# What does the Phe112 site ask of a binder?

Which residue stands out on this target? It is Phe112, an aromatic side chain on a strand that meets binder residues from several helices. Around it lie the target's Pro30 and Asp31 on a loop, the acidic Glu108, and the turn formed by Met110 and Gly111. The target is a TIGR03067 domain-containing protein from Altererythrobacter sp. Root672.

What meets it? A 69-residue helical minibinder, altered a few residues at a time, with each design compared with the best so far, called the baseline. Every structure and every outcome here is computed; nothing was measured.

Target sequence: MSVLLAAATFAAPASAQSFVGEWRATAQAPDGEISETLTVEKTADGFSVTAKDVQPPPAEGMSAGPGMEIKLEGDSFSYKRIVSTPQGPLEIVYNGTVTGDTFTGTGEIMGFSVPYNGVRVKK

Starting binder: SPYAGFTEKQREVAELALEIAEKRRKKHGPGKSDFYYVEAYPDAFAEFLRRMSDEQLDAQIERFRALLQ

Predicted structure:
């Protein structure tokens, strides 16, 4: 009886490691690196994804809308944004995987794929 | 033409992208697709291509050809 160890394991929900939180996100666009502070929140109807502090500052006539079609499944995420430009709207689809305090993934725009990575803000 | 002044590589990327967009539209119907905007907003698409380096264009040619297999 001296070898009985009560290994109390509990199955924590995986949702605690998901995309929810605040990130410094970086995309490797054709013209160079673009970074932003990304806020991902759970809401009554699902999730929200919003961005601020975009670097370098967006060119005149360019702005990104909020996240749409947001899907968080375990450590995986996808969401979409519409970027307004003087030449018309552009759709970007993001996909990625969270690992602890980082995420890795891609942003896809008109069939082009660029790296999309992030580091969690506030710790 | 929104593609005025395109290099050979830029033109090839554009042609491949338009072919993919057409095939997806015909196969799956009109719907949400990252290639929808290639057909719907050619000026924005052309401007995006003008910002790409030759290395990026080469990578996209390879990727788009694989998507057409």
């Amino acid at each position: 009886m001296s070898v009985l160890l009560a290994a109390a394991t509990f199955a924590a929900p995986a949702s605690a490691q998901s995309f929810v939180g605040e990130w410094r996100a970086t995309a490797q666009a054709p013209d160079g690196e673009i970074s932003e502070t990304l806020t991902v929140e759970k809401t009554a109807d699902g999730f929200s994804v919003t961005a601020k502090d975009v670097q370098p500052p967006p060119a005149e006539g360019m702005s990104a809308g909020p996240g749409m079609e947001i899907k968080l499944e375990g450590d995986s995420f996808s969401y979409k944004r519409i970027v307004s430009t003087p030449q018309g709207p552009l759709e970007i689809v993001y996909n990625g995987t969270v690992t602890g305090d980082t995420f890795t993934g891609t942003g896809e725009i008109m069939g082009f794929s660029v790296p999309y990575n992030g580091v969690r803000v506030k710790k | 033409s929104p593609y005025a002044g395109f290099t050979e590589k830029q033109r090839e990327v554009a042609e491949l992208a338009l072919e993919i967009a057409e095939k997806r539209r015909k196969k799956h119907g009109p719907g949400k697709s990252d290639f929808y905007y290639v057909e719907a907003y050619p000026d924005a698409f052309a401007e995006f291509l003008r910002r790409m380096s030759d290395e990026q264009l080469d990578a996209q040619i390879e990727r788009f050809r694989a998507l057409l297999q």

## 1. Tyr41Val, Arg51Lys and Arg63Ala

We are deciding which designs to keep, so should the variant with Tyr41Val, Arg51Lys and Arg63Ala bind the target worse than the baseline?

Yes, it is predicted to bind worse, and the baseline stays. In the baseline, loop residue Tyr41 rests on the target's Pro89, helix 3's Arg51 forms a salt bridge with Asp31, and helix 4's Arg63 pairs with Glu108 and hydrogen-bonds to Gly111's backbone. None of the three new side chains is placed reliably. Ala63 has no charge to offer Glu108, which probably hurts, but the replacements came together.

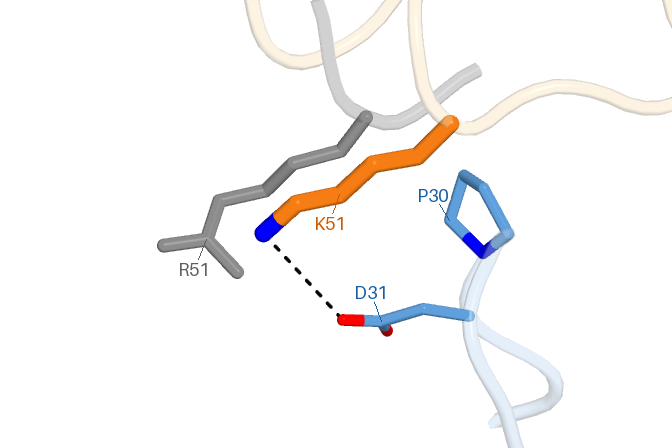
Arg51Lys beside the target's Pro30 and Asp31, with the old side chain gray, the new one orange and the target's residues blue. These views use one predicted model apiece and draw its polar contacts as dashes; only those that persist from model to model count as bonds in the text.

## 2. Asp34Asn and Ala66Glu

How do Asp34Asn and Ala66Glu alter the way the binder recognises the target?

Recognition is predicted to improve greatly, and both replacements enter the baseline. On helix 2, Asp34 sits close to the target's Glu108, acid beside acid. Asn34 carries no charge; its side chain hydrogen-bonds to the backbone of Glu91, Met110 and Gly111 and touches Glu108 and Ile109. Removing the repulsion is a likely reason. Residue 66, on helix 4, has no steady contact before or after, though the pair was never separated. Tyr41 also gains contacts around Pro89.

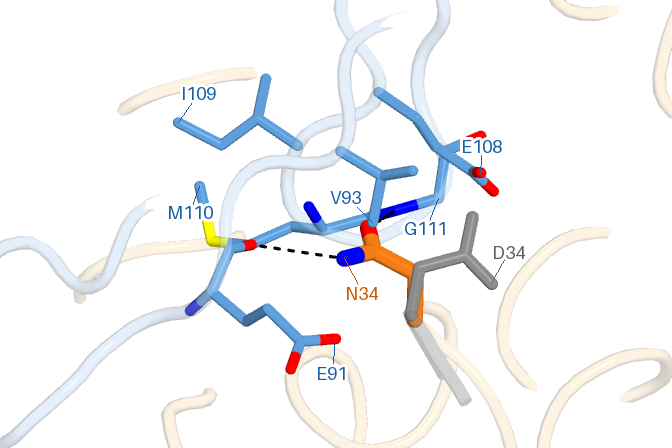
Asp34Asn among the target's Glu91, Val93, Glu108, Ile109, Met110 and Gly111.

## 3. Phe35Asn and Val38Ala

Suppose someone swapped in Phe35Asn and Val38Ala. Would that be an upgrade for binding?

No, a large predicted downgrade, so the baseline is kept. Both residues sit on helix 2, where Phe35 lies against the target's Gly111 and Val38 just grazes Met110. Neither replacement settles into a dependable position. Asn is polar and Ala is small, so the likely cost is oily surface; which change matters more is unknown.

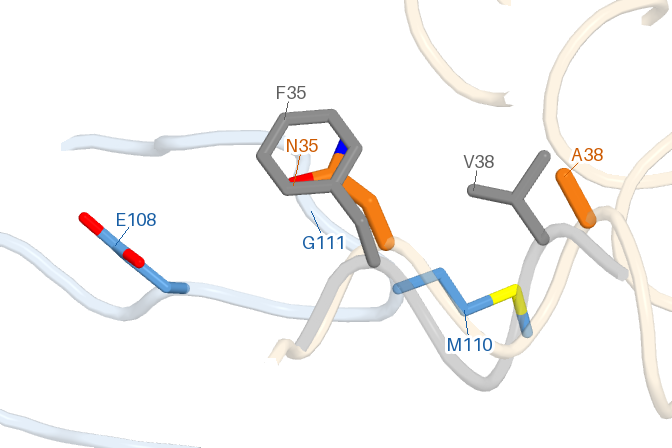
Phe35Asn and Val38Ala near the target's Glu108, Met110 and Gly111.

## 4. Asn34Val and Arg63Tyr

Should the variant with Asn34Val and Arg63Tyr bind worse than the baseline?

Yes, far worse by prediction, and it is set aside. The baseline's Asn34 hydrogen-bonds to backbone on Glu91, Met110 and Gly111, while Arg63 pairs with Glu108, hydrogen-bonds to Gly111's backbone and touches Ser113. The model cannot place either new side chain with confidence. Val's side chain cannot hydrogen-bond and Tyr lacks Arg's positive charge, so both plausibly contribute.

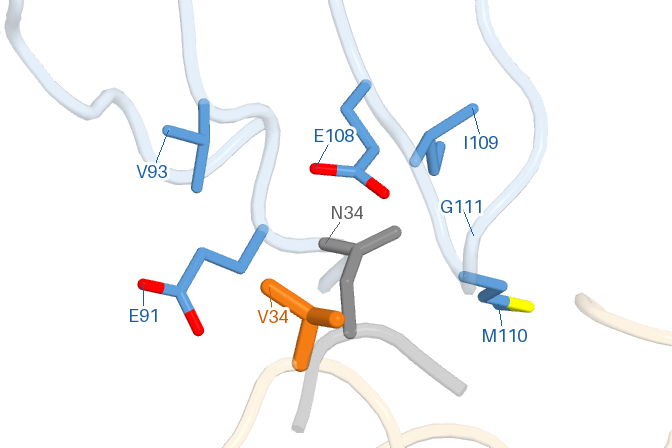
Asn34Val among the target's Glu91, Val93, Glu108, Ile109, Met110 and Gly111.

## 5. Arg24Lys, Tyr41Arg and Ala59Arg

How do Arg24Lys, Tyr41Arg and Ala59Arg together alter recognition?

It is predicted to worsen greatly, so the baseline does not change. Residues 24 (helix 1) and 59 (helix 4) have no steady target contact either way. Loop residue Tyr41 touches Gln87, Gly88, Pro89 and Leu90 and hydrogen-bonds to Pro89's backbone; Arg41 keeps only Gln87, including a hydrogen bond to its backbone. Asn34 also loses its touch on Glu108. The lost aromatic contact may matter, yet it hardly explains so large a drop.

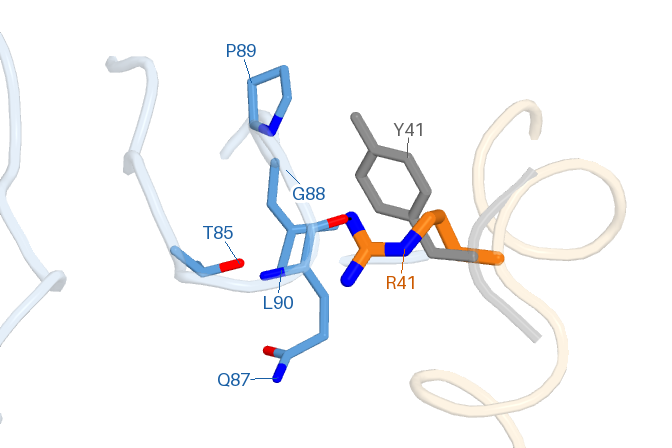
Tyr41Arg near the target's Thr85, Gln87, Gly88, Pro89 and Leu90.

## 6. Met52Trp and Ala59Arg

Suppose someone swapped in Met52Trp and Ala59Arg. Would that be an upgrade?

Yes, a predicted upgrade, and both replacements are carried forward. Residue 52, in the loop after helix 3, touches the target's Pro30 and Phe112 as Met; as Trp it keeps both and adds Val114. Arg59 still reaches nothing steadily. A larger aromatic surface probably suits this oily patch, although the two changes were not tested apart. There is a price: Tyr41 loses its contacts with Gln87 and Gly88 and its hydrogen bond to Pro89.

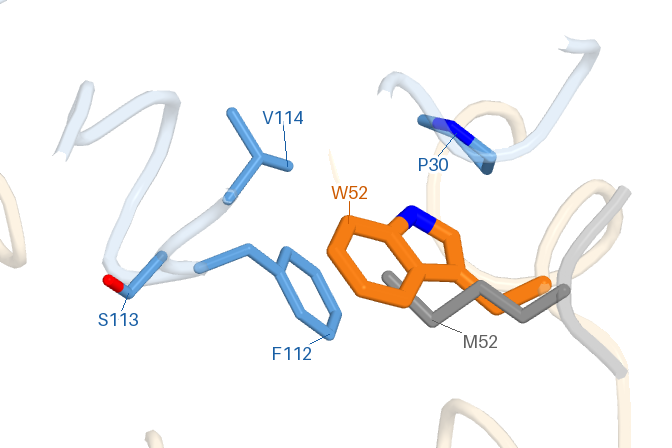
Met52Trp near the target's Pro30, Phe112, Ser113 and Val114.

## 7. Phe35His and Gln56Phe

Should the variant with Phe35His and Gln56Phe bind worse than the baseline?

Yes, far worse in the prediction, and neither replacement is kept. Phe35 rests on the target's Gly111, and helix 4's Gln56 hydrogen-bonds to Pro30's backbone. Both new side chains lack a trustworthy placement. Phe56 cannot make that side-chain hydrogen bond, and His35 is more polar than Phe; either could be to blame.

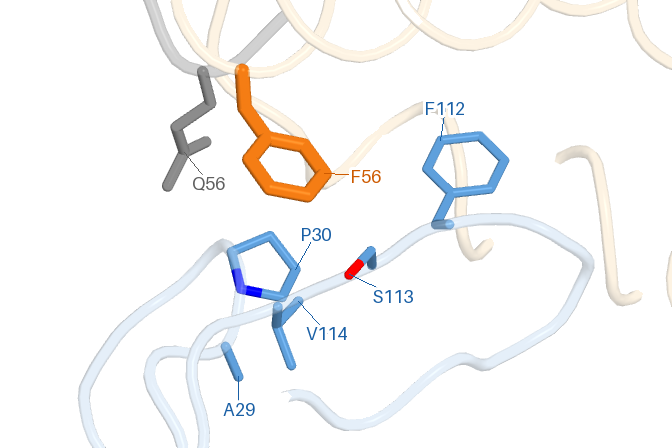
Gln56Phe near the target's Ala29, Pro30, Phe112, Ser113 and Val114.

## 8. Asn34Met, Phe35His and Arg51His

How do Asn34Met, Phe35His and Arg51His alter recognition?

It is expected to worsen greatly, leaving the baseline in place. Asn34 now hydrogen-bonds to Ile109's backbone as well as those of Glu91, Met110 and Gly111; Phe35 covers Gly111; Arg51 pairs with Asp31. All three replacements end up uncertainly placed. Met34 is oily and cannot replace Asn's hydrogen bonds, a probable part of the loss.

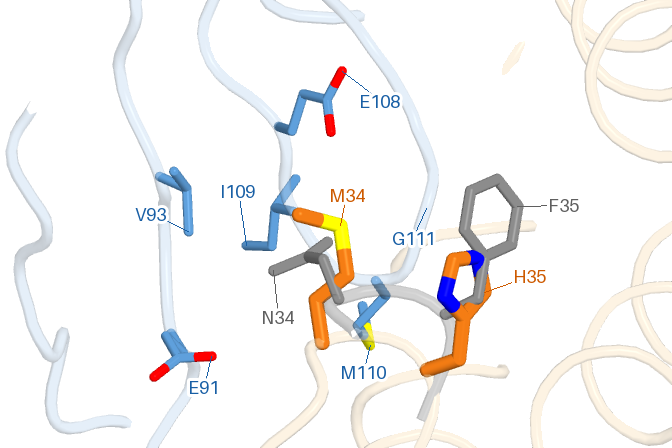
Asn34Met and Phe35His among the target's Glu91, Val93, Glu108, Ile109, Met110 and Gly111.

## 9. Asn34Ala, Phe48Asp and Arg63Tyr

Suppose someone swapped in Asn34Ala, Phe48Asp and Arg63Tyr. Would that be an upgrade?

No, a large predicted downgrade; the baseline remains. Helix 3's Phe48 touches the target's Pro30, Ile109, Met110 and Phe112, while Asn34 and Arg63 supply hydrogen bonds nearby. No new side chain finds a convincing position. Asp48 would put a negative charge in an oily setting, which is probably costly, but the other two losses cannot be separated from it.

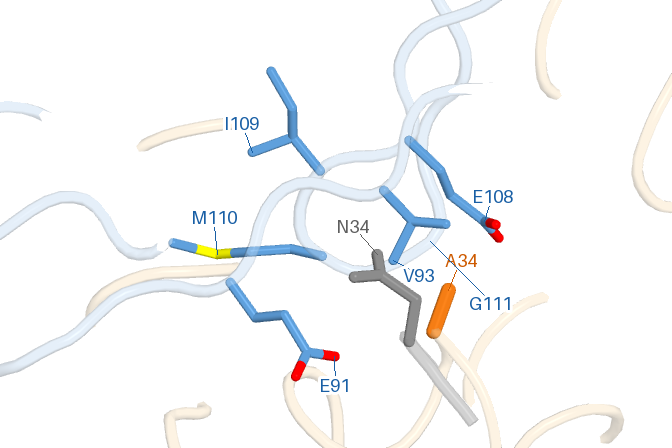
Asn34Ala, laid onto the earlier design's pose, with the target's Glu91, Val93, Glu108, Ile109, Met110 and Gly111.

## 10. Val13Phe, Gln60Leu and Arg63Leu

Should the variant with Val13Phe, Gln60Leu and Arg63Leu bind worse than the baseline?

Yes, far worse as modelled, so it goes no further. Helix 1's Val13 touches the target's Phe112. On helix 4, Gln60 also touches Phe112 and hydrogen-bonds to Ser113's backbone, and Arg63 holds Glu108 and Gly111. The replacements have no reliable pose. Leu's side chain cannot hydrogen-bond, so losing two polar anchors at once is a reasonable suspicion.

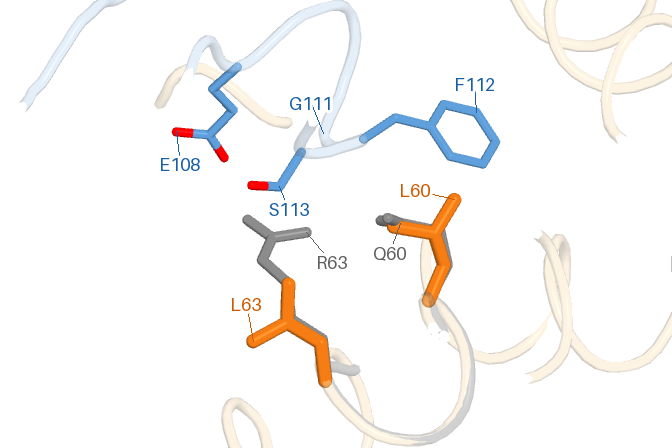
Arg63Leu and Gln60Leu, laid onto the earlier design's pose, with the target's Glu108, Gly111, Phe112 and Ser113.

## 11. Tyr41Arg, Glu47Arg and Leu49Ala

How do Tyr41Arg, Glu47Arg and Leu49Ala alter recognition?

It is predicted to improve, and all three replacements join the baseline. Tyr41 has no steady contact by this stage, so Arg41 gives up little and gains a hydrogen bond to Pro89's backbone. On helix 3, Glu47 touches nothing and Arg47 only brushes Gln87, while Ala49 has a fainter contact with Phe112 than Leu49 had. The new hydrogen bond may outweigh that loss, but no single change is isolated.

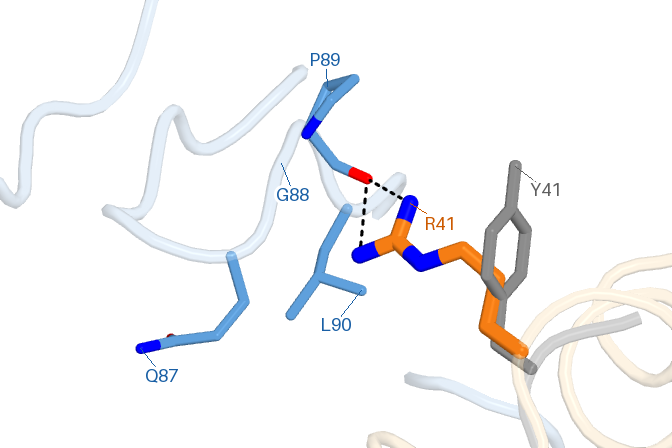
Tyr41Arg near the target's Gln87, Gly88, Pro89 and Leu90.

## 12. Asn34Gly, Ala44Tyr and Phe48Tyr

Suppose someone swapped in Asn34Gly, Ala44Tyr and Phe48Tyr. Would that be an upgrade?

No, a large downgrade is predicted, and the baseline holds. Asn34 hydrogen-bonds to four stretches of target backbone, helix 3's Ala44 lightly meets Met110, and Phe48 sits among Pro30, Ile109, Met110 and Phe112. The new side chains are all poorly resolved. Gly34 has no side chain with which to hydrogen-bond, a likely contributor among three.

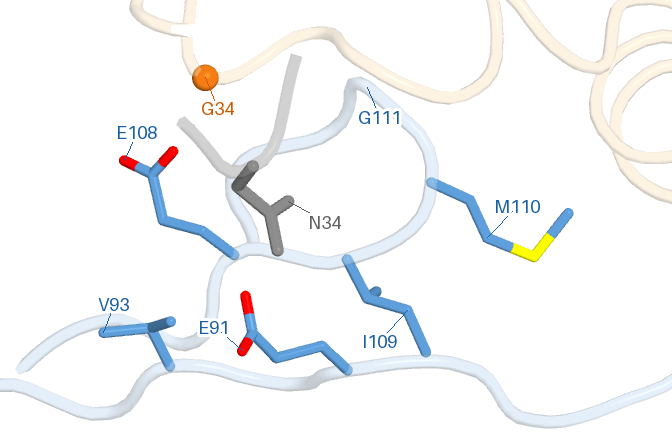
Asn34Gly among the target's Glu91, Val93, Glu108, Ile109, Met110 and Gly111.

## 13. Arg41Leu and Phe48Ile

Should the variant with Arg41Leu and Phe48Ile bind worse than the baseline?

Yes, far worse by prediction, and neither change is adopted. Arg41 hydrogen-bonds to Pro89's backbone, and Phe48 touches Pro30, Ile109, Met110 and Phe112. Neither replacement is confidently positioned. Ile is oily but smaller than Phe and not aromatic, so oiliness alone may not be enough at 48; Leu41's lost hydrogen bond could also count.

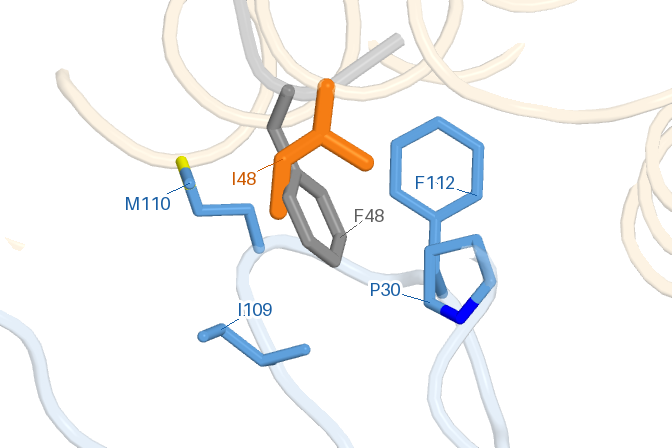
Phe48Ile, laid onto the earlier design's pose, with the target's Pro30, Ile109, Met110 and Phe112.

## 14. Phe45Tyr, Arg51Tyr and Gln60Ile

How do Phe45Tyr, Arg51Tyr and Gln60Ile alter recognition?

It is predicted to worsen greatly, so the baseline carries on. Helix 3's Phe45 touches the target's Met110 and Phe112, Arg51 pairs with Asp31 and touches Pro30, and Gln60 hydrogen-bonds to Ser113's backbone. The model is unsure where any replacement sits. Tyr51 has no positive charge for Asp31, one probable cost among several.

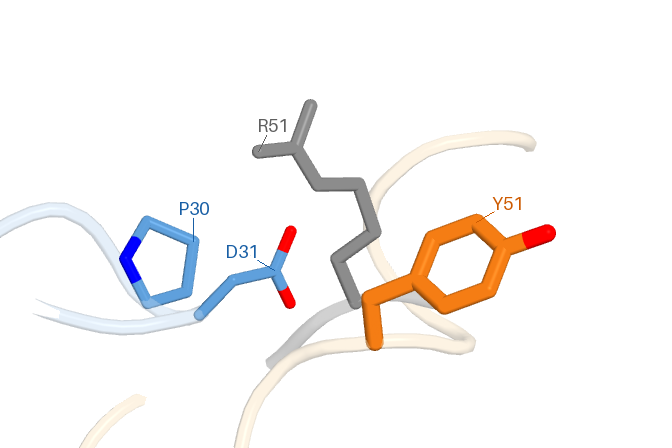
Arg51Tyr, laid onto the earlier design's pose, with the target's Pro30 and Asp31.

## 15. Val13Met, Trp52Lys and Gln56Tyr

Suppose someone swapped in Val13Met, Trp52Lys and Gln56Tyr. Would that be an upgrade?

No, a large predicted downgrade, and the baseline is untouched. Val13 touches Phe112, Trp52 covers Pro30, Phe112 and Val114, and Gln56 hydrogen-bonds to Pro30's backbone. No replacement has a dependable pose. Lys52 swaps a broad aromatic for a charged chain beside oily residues, a plausible cause, though not an isolated one.

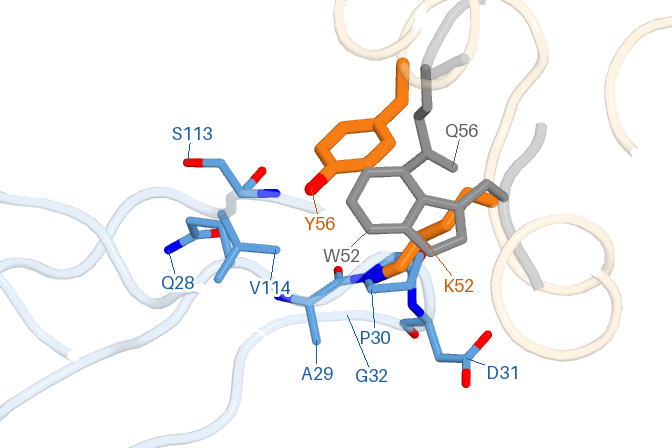
Gln56Tyr and Trp52Lys, laid onto the earlier design's pose, with the target's Gln28, Ala29, Pro30, Asp31, Gly32, Ser113 and Val114.

## 16. Asn34Ser, Ala49Tyr and Arg51His

Should the variant with Asn34Ser, Ala49Tyr and Arg51His bind worse than the baseline?

Yes, far worse as computed, and it is dropped. Asn34 and Arg51 provide the hydrogen bonds and salt bridge already described, and Ala49 skims Phe112. All the new side chains are left without a clear position. Ser can hydrogen-bond but is shorter than Asn, so it may not reach the same partners; Tyr49's added bulk is another candidate.

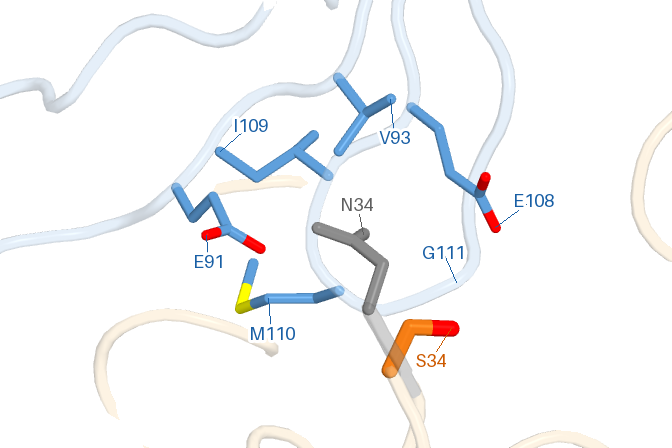
Asn34Ser among the target's Glu91, Val93, Glu108, Ile109, Met110 and Gly111.

## 17. Arg47Lys, Ala49Pro and Arg51Lys

How do Arg47Lys, Ala49Pro and Arg51Lys alter recognition?

It is predicted to worsen greatly, and the baseline persists. All three sit on helix 3, where Arg47 brushes Gln87, Ala49 skims Phe112 and Arg51 pairs with Asp31. None of the replacements is placed with assurance. Both Lys changes keep the positive charge, so charge loss cannot be the reason; Pro, which tends to disrupt helices, is the likelier suspect.

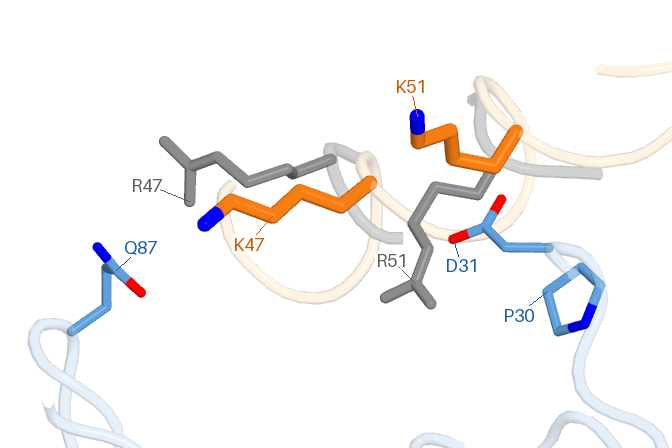
Arg51Lys and Arg47Lys, laid onto the earlier design's pose, with the target's Pro30, Asp31 and Gln87.

## 18. Phe35Tyr, Arg41Lys and Phe45Tyr

Suppose someone swapped in Phe35Tyr, Arg41Lys and Phe45Tyr. Would that be an upgrade?

No, a large predicted downgrade, so the baseline stands. Phe35 lies on Gly111, Phe45 on Met110 and Phe112, and Arg41 hydrogen-bonds to Pro89's backbone. The replacements have no settled placement. Each Tyr stays aromatic but adds a polar hydroxyl, which may suit these close contacts poorly; the contacts do not say which change dominates.

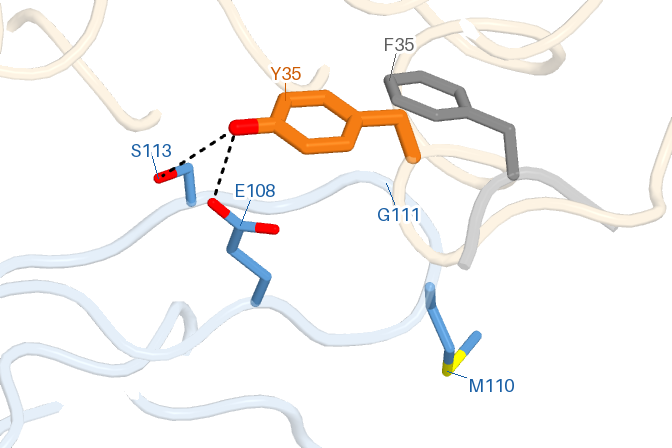
Phe35Tyr near the target's Glu108, Met110, Gly111 and Ser113.

## Which design comes out best?

It is the design from section 11, predicted to bind far better than the start. It carries Asp34Asn, Tyr41Arg, Glu47Arg, Leu49Ala, Met52Trp, Ala59Arg and Ala66Glu.

Final binder: SPYAGFTEKQREVAELALEIAEKRRKKHGPGKSNFYYVEARPDAFARFARRWSDEQLDRQIERFRELLQ

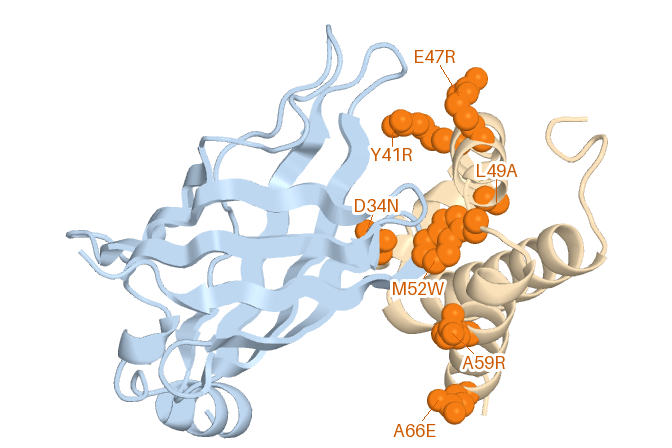
The whole final complex, target pale blue and binder pale orange, with the side chains that differ from the start as orange spheres.

## What does this target want from a binder?

Which positions carry the interface? The predictions favor Asn at 34, beside Glu108, where its side chain hydrogen-bonds to the target's backbone; Val, Met, Ala, Gly and Ser all appear in designs that fare far worse. They favor Phe at 35, 45 and 48 against Gly111, Met110 and Phe112, and a broad Trp at 52 over Pro30, Phe112 and Val114.

Where does polarity help? Arg51 faces Asp31, and every design that replaces it does worse, even with Lys. Arg63 hydrogen-bonds to Gly111's backbone; its salt bridge with Glu108 appears in earlier baselines but not in the final contacts. Gln56 and Gln60 hydrogen-bond to the backbone of Pro30 and Ser113. Arg41 depends on context: it appears in one poor design and in the best one.

What is best avoided? The predictions disfavor an acid near Glu108, charge or added polarity among the Phe contacts, and oily side chains in place of the hydrogen-bonding ones. Small Ala49 is tolerated, while designs with Tyr or Pro there do badly. Nearly all these replacements were tested in company, so each lesson is a lead to test singly, not a settled rule.